Client: The target is NADH-quinone oxidoreductase subunit 2 from Akkermansiaceae.

Target sequence: MSDYAENAIDATIAHQPSPGERFYPAFEVTPELDAAASEYVTHYPEGKQKSAVLPILHEIQKKFGFISADAIAWVGEKLNISAAHVLGVVTFYPGLRQMCPGKTHIRVCRTLSCAMAGADSLFDAICARLGIDKSGIDHHHPIGVSPDGLWSVEGVECLANCGFGPNMMVNDLLYEKVTPELLEEVIAKHQNA

Starting minibinder sequence: PEFRPDMTPRQLFRFFYRYRRPGMSEALAAAAAAEFDDDEIDAMLSTPYMRRLYRRLMREAAQ

Co-folded model of the target and the binder:
Amino acid sequence: MSDYAENAIDATIAHQPSPGERFYPAFEVTPELDAAASEYVTHYPEGKQKSAVLPILHEIQKKFGFISADAIAWVGEKLNISAAHVLGVVTFYPGLRQMCPGKTHIRVCRTLSCAMAGADSLFDAICARLGIDKSGIDHHHPIGVSPDGLWSVEGVECLANCGFGPNMMVNDLLYEKVTPELLEEVIAKHQNA
Amino acid sequence: PEFRPDMTPRQLFRFFYRYRRPGMSEALAAAAAAEFDDDEIDAMLSTPYMRRLYRRLMREAAQ
């Protein structure tokens, strides 16, 4: 077995619990999920069904918050590819998560240009404001989650909006030139929702 | 890891795999790349995010 296959097994047993899990259902293969996966497969030519792996993973993440070990195993069985192959897709793409986020997920651009515009102080301010323990965020646990599970934060390399920093995405919405005042407005919006 | 403008697609995949996963060894990145054929590698590198990152790195290399 290759080192990659052994790493896939290690990832399967290394579930990283998150307070955000209370806001997402535990992974299970519902008839609706299975039907959606089968539909995605029909979008690809004969012999290329494994190309459906990415849309299926996005569907799973949308419903369950993250890509669990059970989800990886199921996608592999569904597409007749190795769990290592599925894990390779999950780890390659920054939009796919192996740890459950908070109910509201913030991504802060930390590229050099954004760092010079203040992204590191924005990241620190978000953690302080939302009670997220910065010391728990490292290479193996890149997502910090607030104790109540309502918020999470992640530093990312690029949000494709250089020159308008500091930038963040709150779920799927991009915010530019984020000031402390704008940060408070965004937080208040999601607290009242 | 050091970016080079003359990387092949498989070399670029392995560079980006480690670039985004700092704890990933070169051997694991190579093993991960072996799970994918050339068409898959090309597709994975062609997403809007990966194209933007690649163009930024090319600009930096040209200084």

Consultant: All the structures and binding effects we discuss are predicted by computer, and none is measured experimentally.

Client: What does tryptophan in place of the binder's Glu40 do?

Consultant: It is predicted to be harmless, with no gain. This helix 3 glutamate forms a salt bridge with target Lys50 and a hydrogen bond to His85. Tryptophan instead packs against both and against target Val53, which may offset the lost polar bonds. The parent sequence stays.

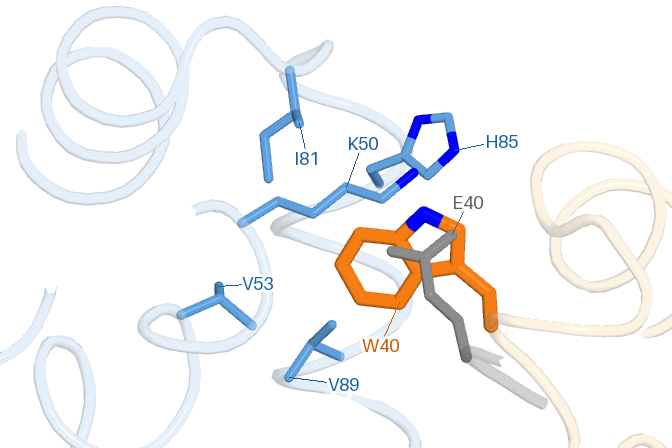
Tryptophan (orange) in place of Glu40 (gray), with target residues including Lys50, Val53 and His85 in blue. The close-ups each come from a single predicted structure, whose polar contacts are dashed; a bond that most other predictions lack is treated as absent in the text.

Client: And phenylalanine in place of Met44, also in helix 3?

Consultant: That variant is predicted to bind worse, so methionine stays. Either side chain touches target Val89, Phe92 and Tyr93, but binder Tyr17 loses its packing against target Thr91. A rigid ring may fit less easily here and disturb its surroundings.

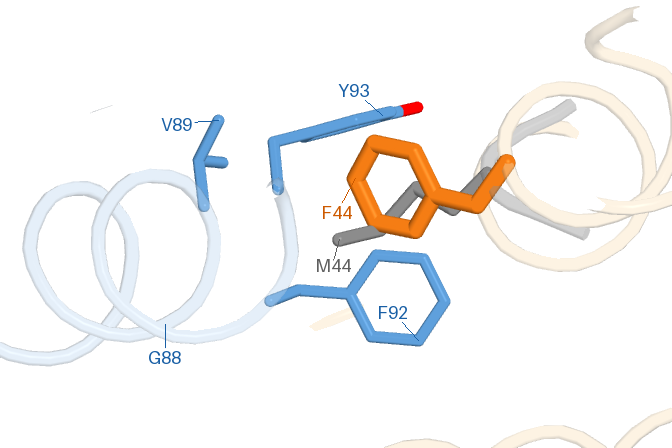
Phenylalanine in place of Met44, beside target Val89, Phe92 and Tyr93.

Client: What about asparagine in place of Phe36?

Consultant: This is expected to be a far weaker binder. From the loop between helices 2 and 3, phenylalanine covers target His85, Gly88 and Val89. With asparagine, no reliable bound arrangement emerges, perhaps because a small polar group cannot cover that patch.

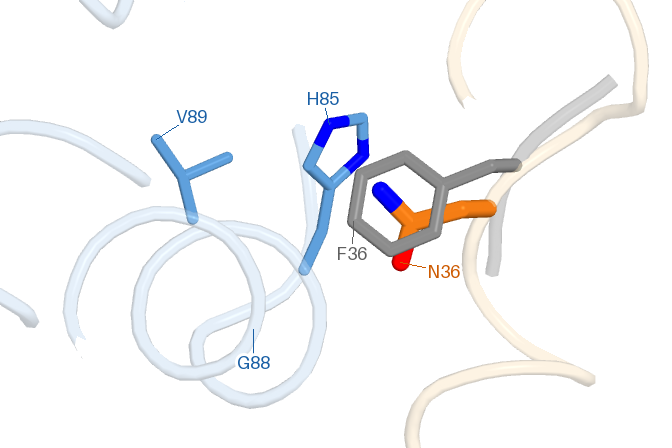
Asparagine in place of Phe36, with target His85, Gly88 and Val89.

Client: How does leucine in place of Arg52 fare?

Consultant: Predicted binding is about the same, and arginine is retained. Both residues reach from helix 4 to target Ala160, suggesting that this contact needs no positive charge.

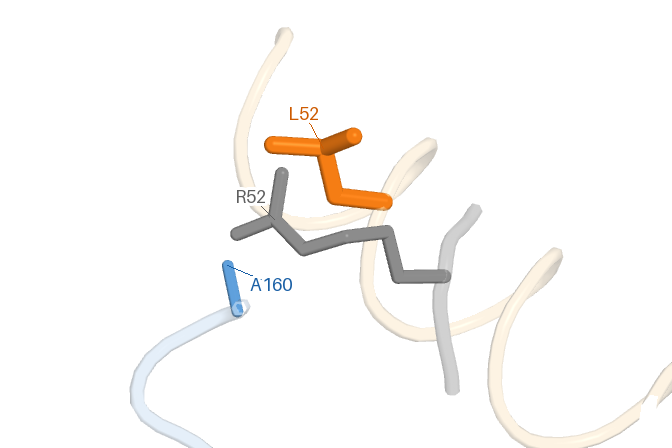
Leucine in place of Arg52, near target Ala160.

Client: Suppose we put lysine in place of Glu40.

Consultant: The change is predicted to diminish binding sharply. The binder can no longer be placed with confidence, so its contacts are unknown. Glutamate pairs with target Lys50, and reversing its charge plausibly turns attraction into repulsion.

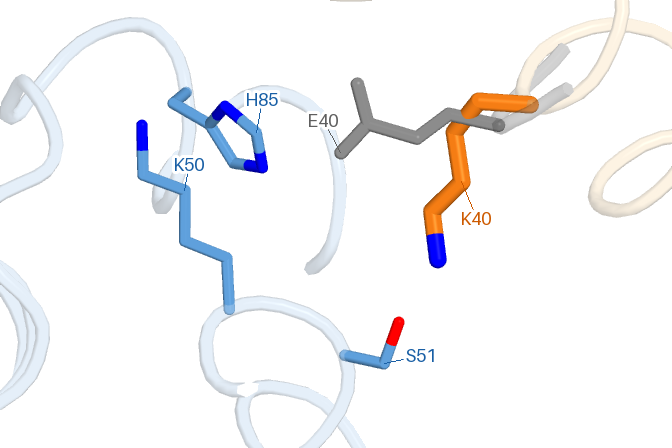
Lysine in place of Glu40, with target Lys50, Ser51 and His85.

Client: What happens with methionine in place of Tyr49?

Consultant: The modelled interface holds steady, and the parent sequence stands. Tyrosine in helix 4 rests against target Pro94 and Cys158. Methionine keeps only Pro94, while binder Ala27 picks up target Tyr4, so the ring appears dispensable.

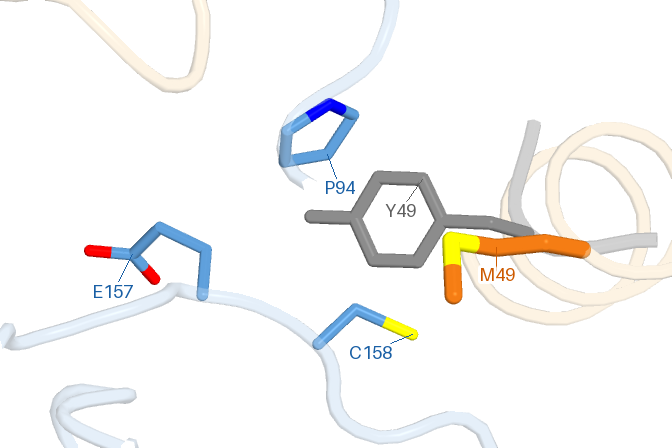
Methionine in place of Tyr49, near target Pro94, Glu157 and Cys158.

Client: And threonine in place of Glu40?

Consultant: It is predicted to bind about as well, so glutamate remains. Threonine only grazes target Lys50, giving up the salt bridge and the bond to target His85, while binder Arg56 gains contact with target Cys162. Taken with tryptophan and lysine, this suggests that avoiding a positive charge matters more here than keeping a negative one.

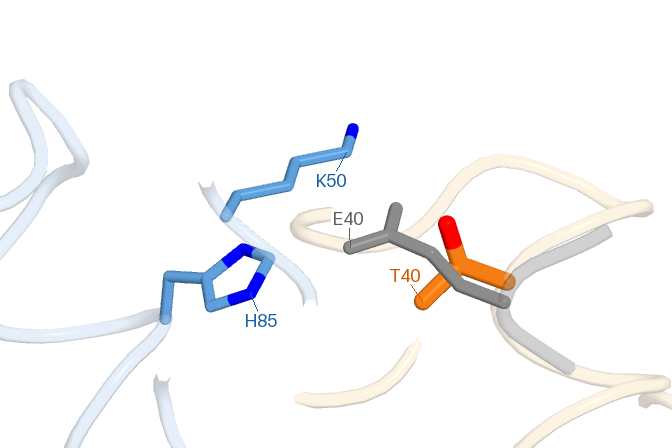
Threonine in place of Glu40, with target Lys50 and His85.

Client: What does isoleucine in place of Phe36 give?

Consultant: The modelled interface deteriorates. Isoleucine still meets target His85 but misses Gly88 and Val89. Binder Arg21 also stops packing against target Thr91, and binder Glu40 loses its salt bridge. Being hydrophobic seems insufficient, probably because the shorter, branched side chain lacks the ring's reach.

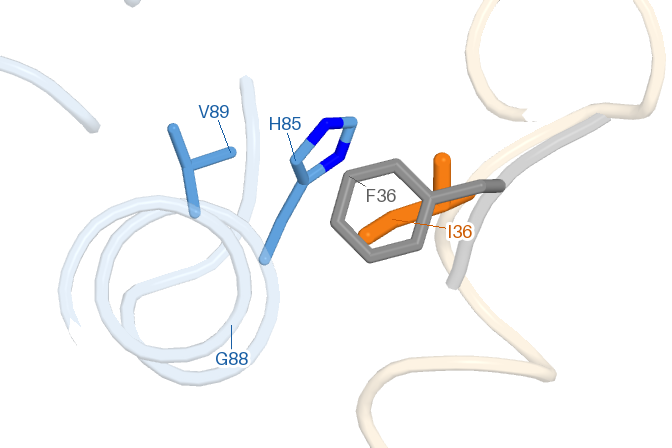
Isoleucine in place of Phe36, with target His85, Gly88 and Val89.

Client: And tyrosine in place of Phe36?

Consultant: This change is predicted to be harmless, though it is not carried forward. Tyrosine preserves the packing against target His85, Gly88 and Val89, and adds hydrogen bonds to the backbone of His85 and Val89. These bring no evident gain, perhaps because the hydroxyl must give up bonds to water to make them.

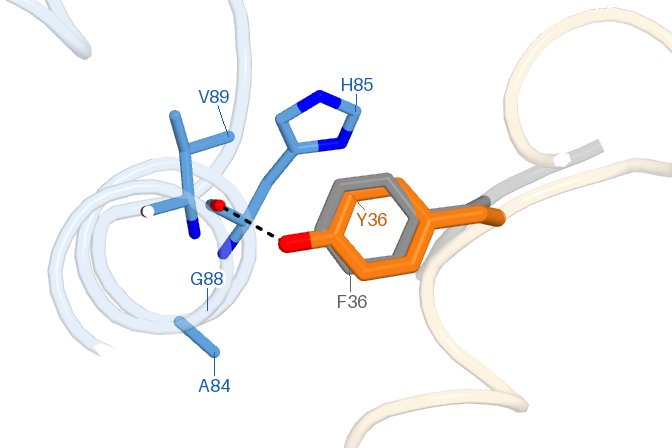
Tyrosine in place of Phe36, with target Ala84, His85, Gly88 and Val89.

Client: How about serine in place of Arg21, in the loop after helix 1?

Consultant: The variant is expected to be a comparable binder, and arginine stays. Arginine lies against target Thr91 and hydrogen bonds to its backbone, whereas serine hardly reaches it. Binder Leu28 gains contact with target Tyr4. Either that compensates, or the arginine contributes little.

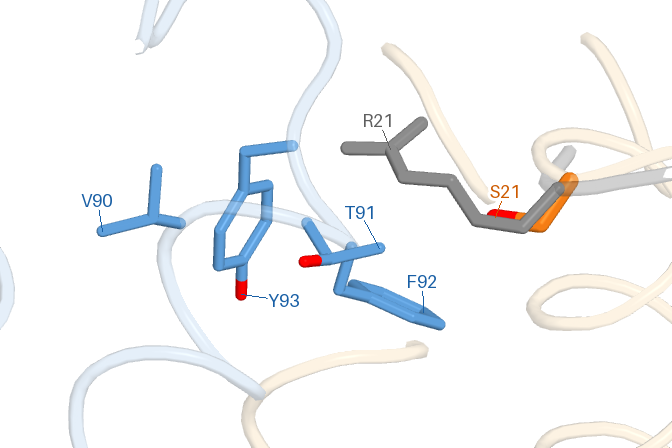
Serine in place of Arg21, near target Val90, Thr91, Phe92 and Tyr93.

Client: What is the effect of glutamate in place of Asp37?

Consultant: Predicted binding hardly moves, so the parent sequence is kept. The loop aspartate forms a salt bridge with target Lys50, while the longer glutamate only brushes it despite having the same charge. That bridge seems to be worth little, as is common for charge pairs exposed to water.

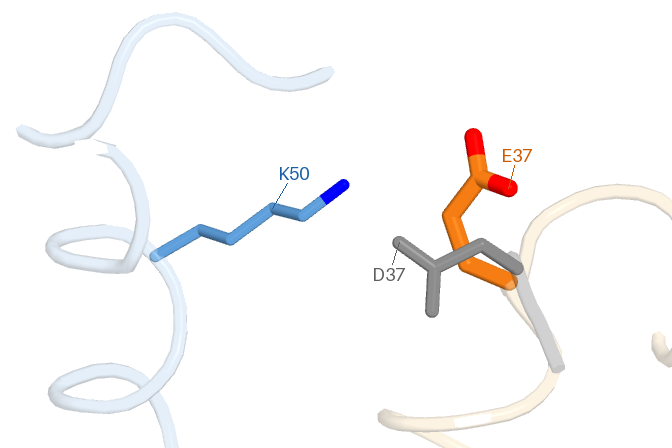
Glutamate in place of Asp37, near target Lys50.

Client: What about methionine in place of Phe13, in helix 1?

Consultant: It is predicted to boost binding greatly, and this variant becomes the parent sequence. Both side chains lean on target Phe92. Elsewhere, binder Tyr17 gains a hydrogen bond to the backbone of target Gly88, and binder Pro22 loses touch with target His139. Flexible methionine may let the helix settle more favorably, though the contacts alone do not explain so large an effect.

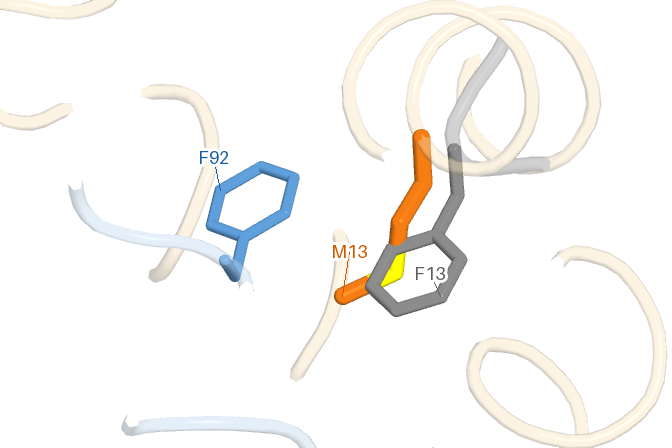
Methionine in place of Phe13, beside target Phe92.

Client: With Met13 carried forward, what does lysine in place of Phe36 do?

Consultant: That is predicted to be very harmful. Lysine touches target His85 and hydrogen bonds to its backbone, but leaves Gly88 and Val89. Among the variants at this position, only tyrosine matches phenylalanine, which points to a need for a flat ring over the surface that glycine leaves open.

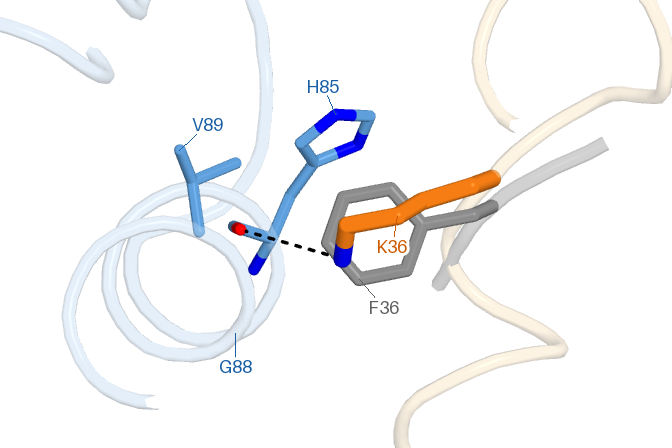
Lysine in place of Phe36, with target His85, Gly88 and Val89.

Client: And arginine in place of Tyr17?

Consultant: The variant is predicted to bind far worse. In the parent sequence, this helix 1 tyrosine sits against target Gly88, Thr91 and Phe92 and bonds to the Gly88 backbone. Arginine yields no trustworthy model of the complex. A flexible, charged side chain presumably cannot replace both ring and hydroxyl on this uncharged patch.

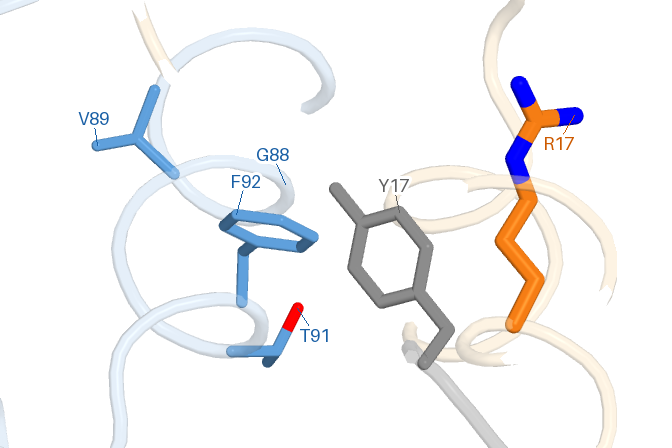
Arginine in place of Tyr17, laid onto the parent sequence's pose, with target Gly88, Val89, Thr91 and Phe92.

Client: What comes of leucine in place of Ala32, in helix 2?

Consultant: The modelled interface improves, and leucine joins Met13 in the parent sequence. Alanine makes no consistent contact, while leucine reaches target Leu87, Gly88 and Thr91, probably filling an empty space with nonpolar surface. Binder Leu28 also gains target Ala8 and Ile9, and binder Arg20 bonds to the backbone of target Phe92. In exchange, binder Phe16 leaves Phe92, binder Asp37 loses its salt bridge, and binder Glu40 loses its bond to target His85.

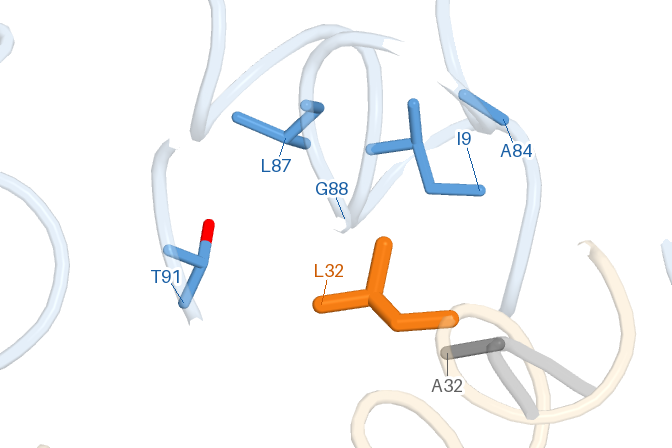
Leucine in place of Ala32, with target Ile9, Leu87, Gly88 and Thr91.

Client: How does leucine in place of Tyr19 compare with that?

Consultant: It is expected to bind similarly and is not adopted. Either residue packs from helix 1 against target Glu157, so the ring seems unnecessary. In the variant, Glu157 also gains a hydrogen bond from binder Tyr49 and contact with binder Leu53, without apparent benefit.

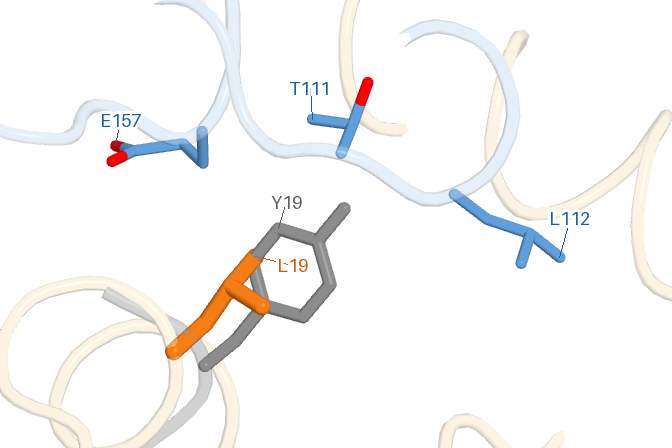
Leucine in place of Tyr19, near target Thr111, Leu112 and Glu157.

Client: And serine in place of Arg21, now alongside Met13 and Leu32?

Consultant: Again the change is predicted to be harmless, and the parent sequence stays. Here arginine touches target Thr91 and hydrogen bonds to target Gln98, while serine makes only glancing contact with Thr91. The same outcome in two backgrounds suggests that these contacts are optional.

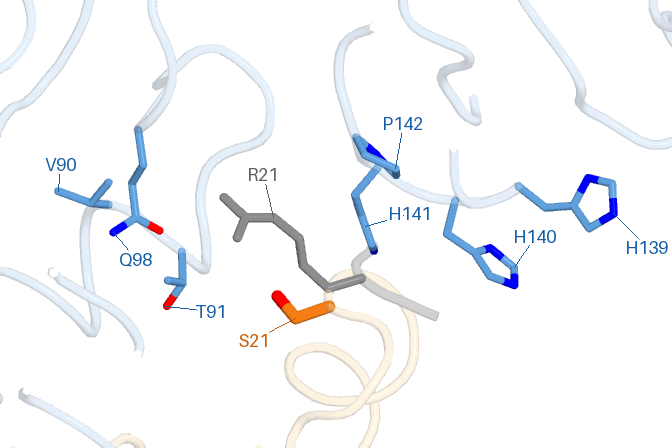
Serine in place of Arg21, with target Thr91, Gln98, His139 and His140.

Client: Which design comes out best overall?

Consultant: The one with methionine in place of Phe13 and leucine in place of Ala32. It is expected to be a far stronger binder than the starting sequence, and its interface is modelled with confidence.

Its sequence: PEFRPDMTPRQLMRFFYRYRRPGMSEALAAALAAEFDDDEIDAMLSTPYMRRLYRRLMREAAQ

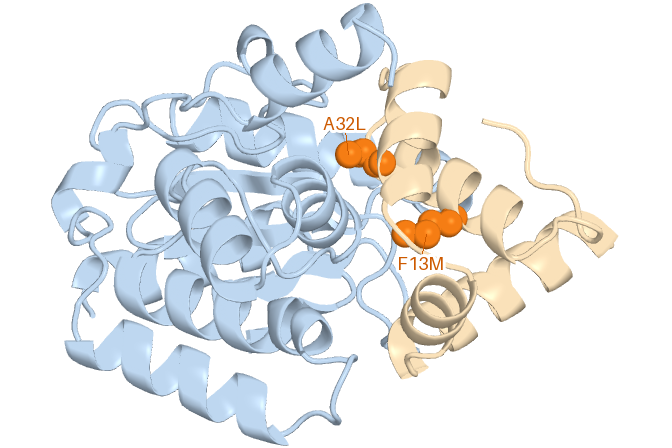
The whole complex, with the target pale blue, the binder pale orange, and the changed side chains Met13 and Leu32 as orange spheres.

Client: So what does this target want from a binder?

Consultant: The predictions favor close, largely nonpolar coverage of the target helix running through His85, Leu87, Gly88, Val89, Thr91 and Phe92. On the binder, that means tyrosine at position 17 for packing and a backbone hydrogen bond, leucine at 32 for reach, and phenylalanine or tyrosine at 36. All three converge on target Gly88. Beside target Phe92, flexible methionine is preferred to phenylalanine at binder positions 13 and 44, so an aromatic neighbor does not always call for another ring.

Binder positions 19, 21, 37, 49 and 52 each tolerate the alternative considered, and position 40 accepts glutamate, threonine or tryptophan. The predictions argue against lysine at 40, which faces target Lys50, against arginine at 17, and against giving up the aromatic ring at 36.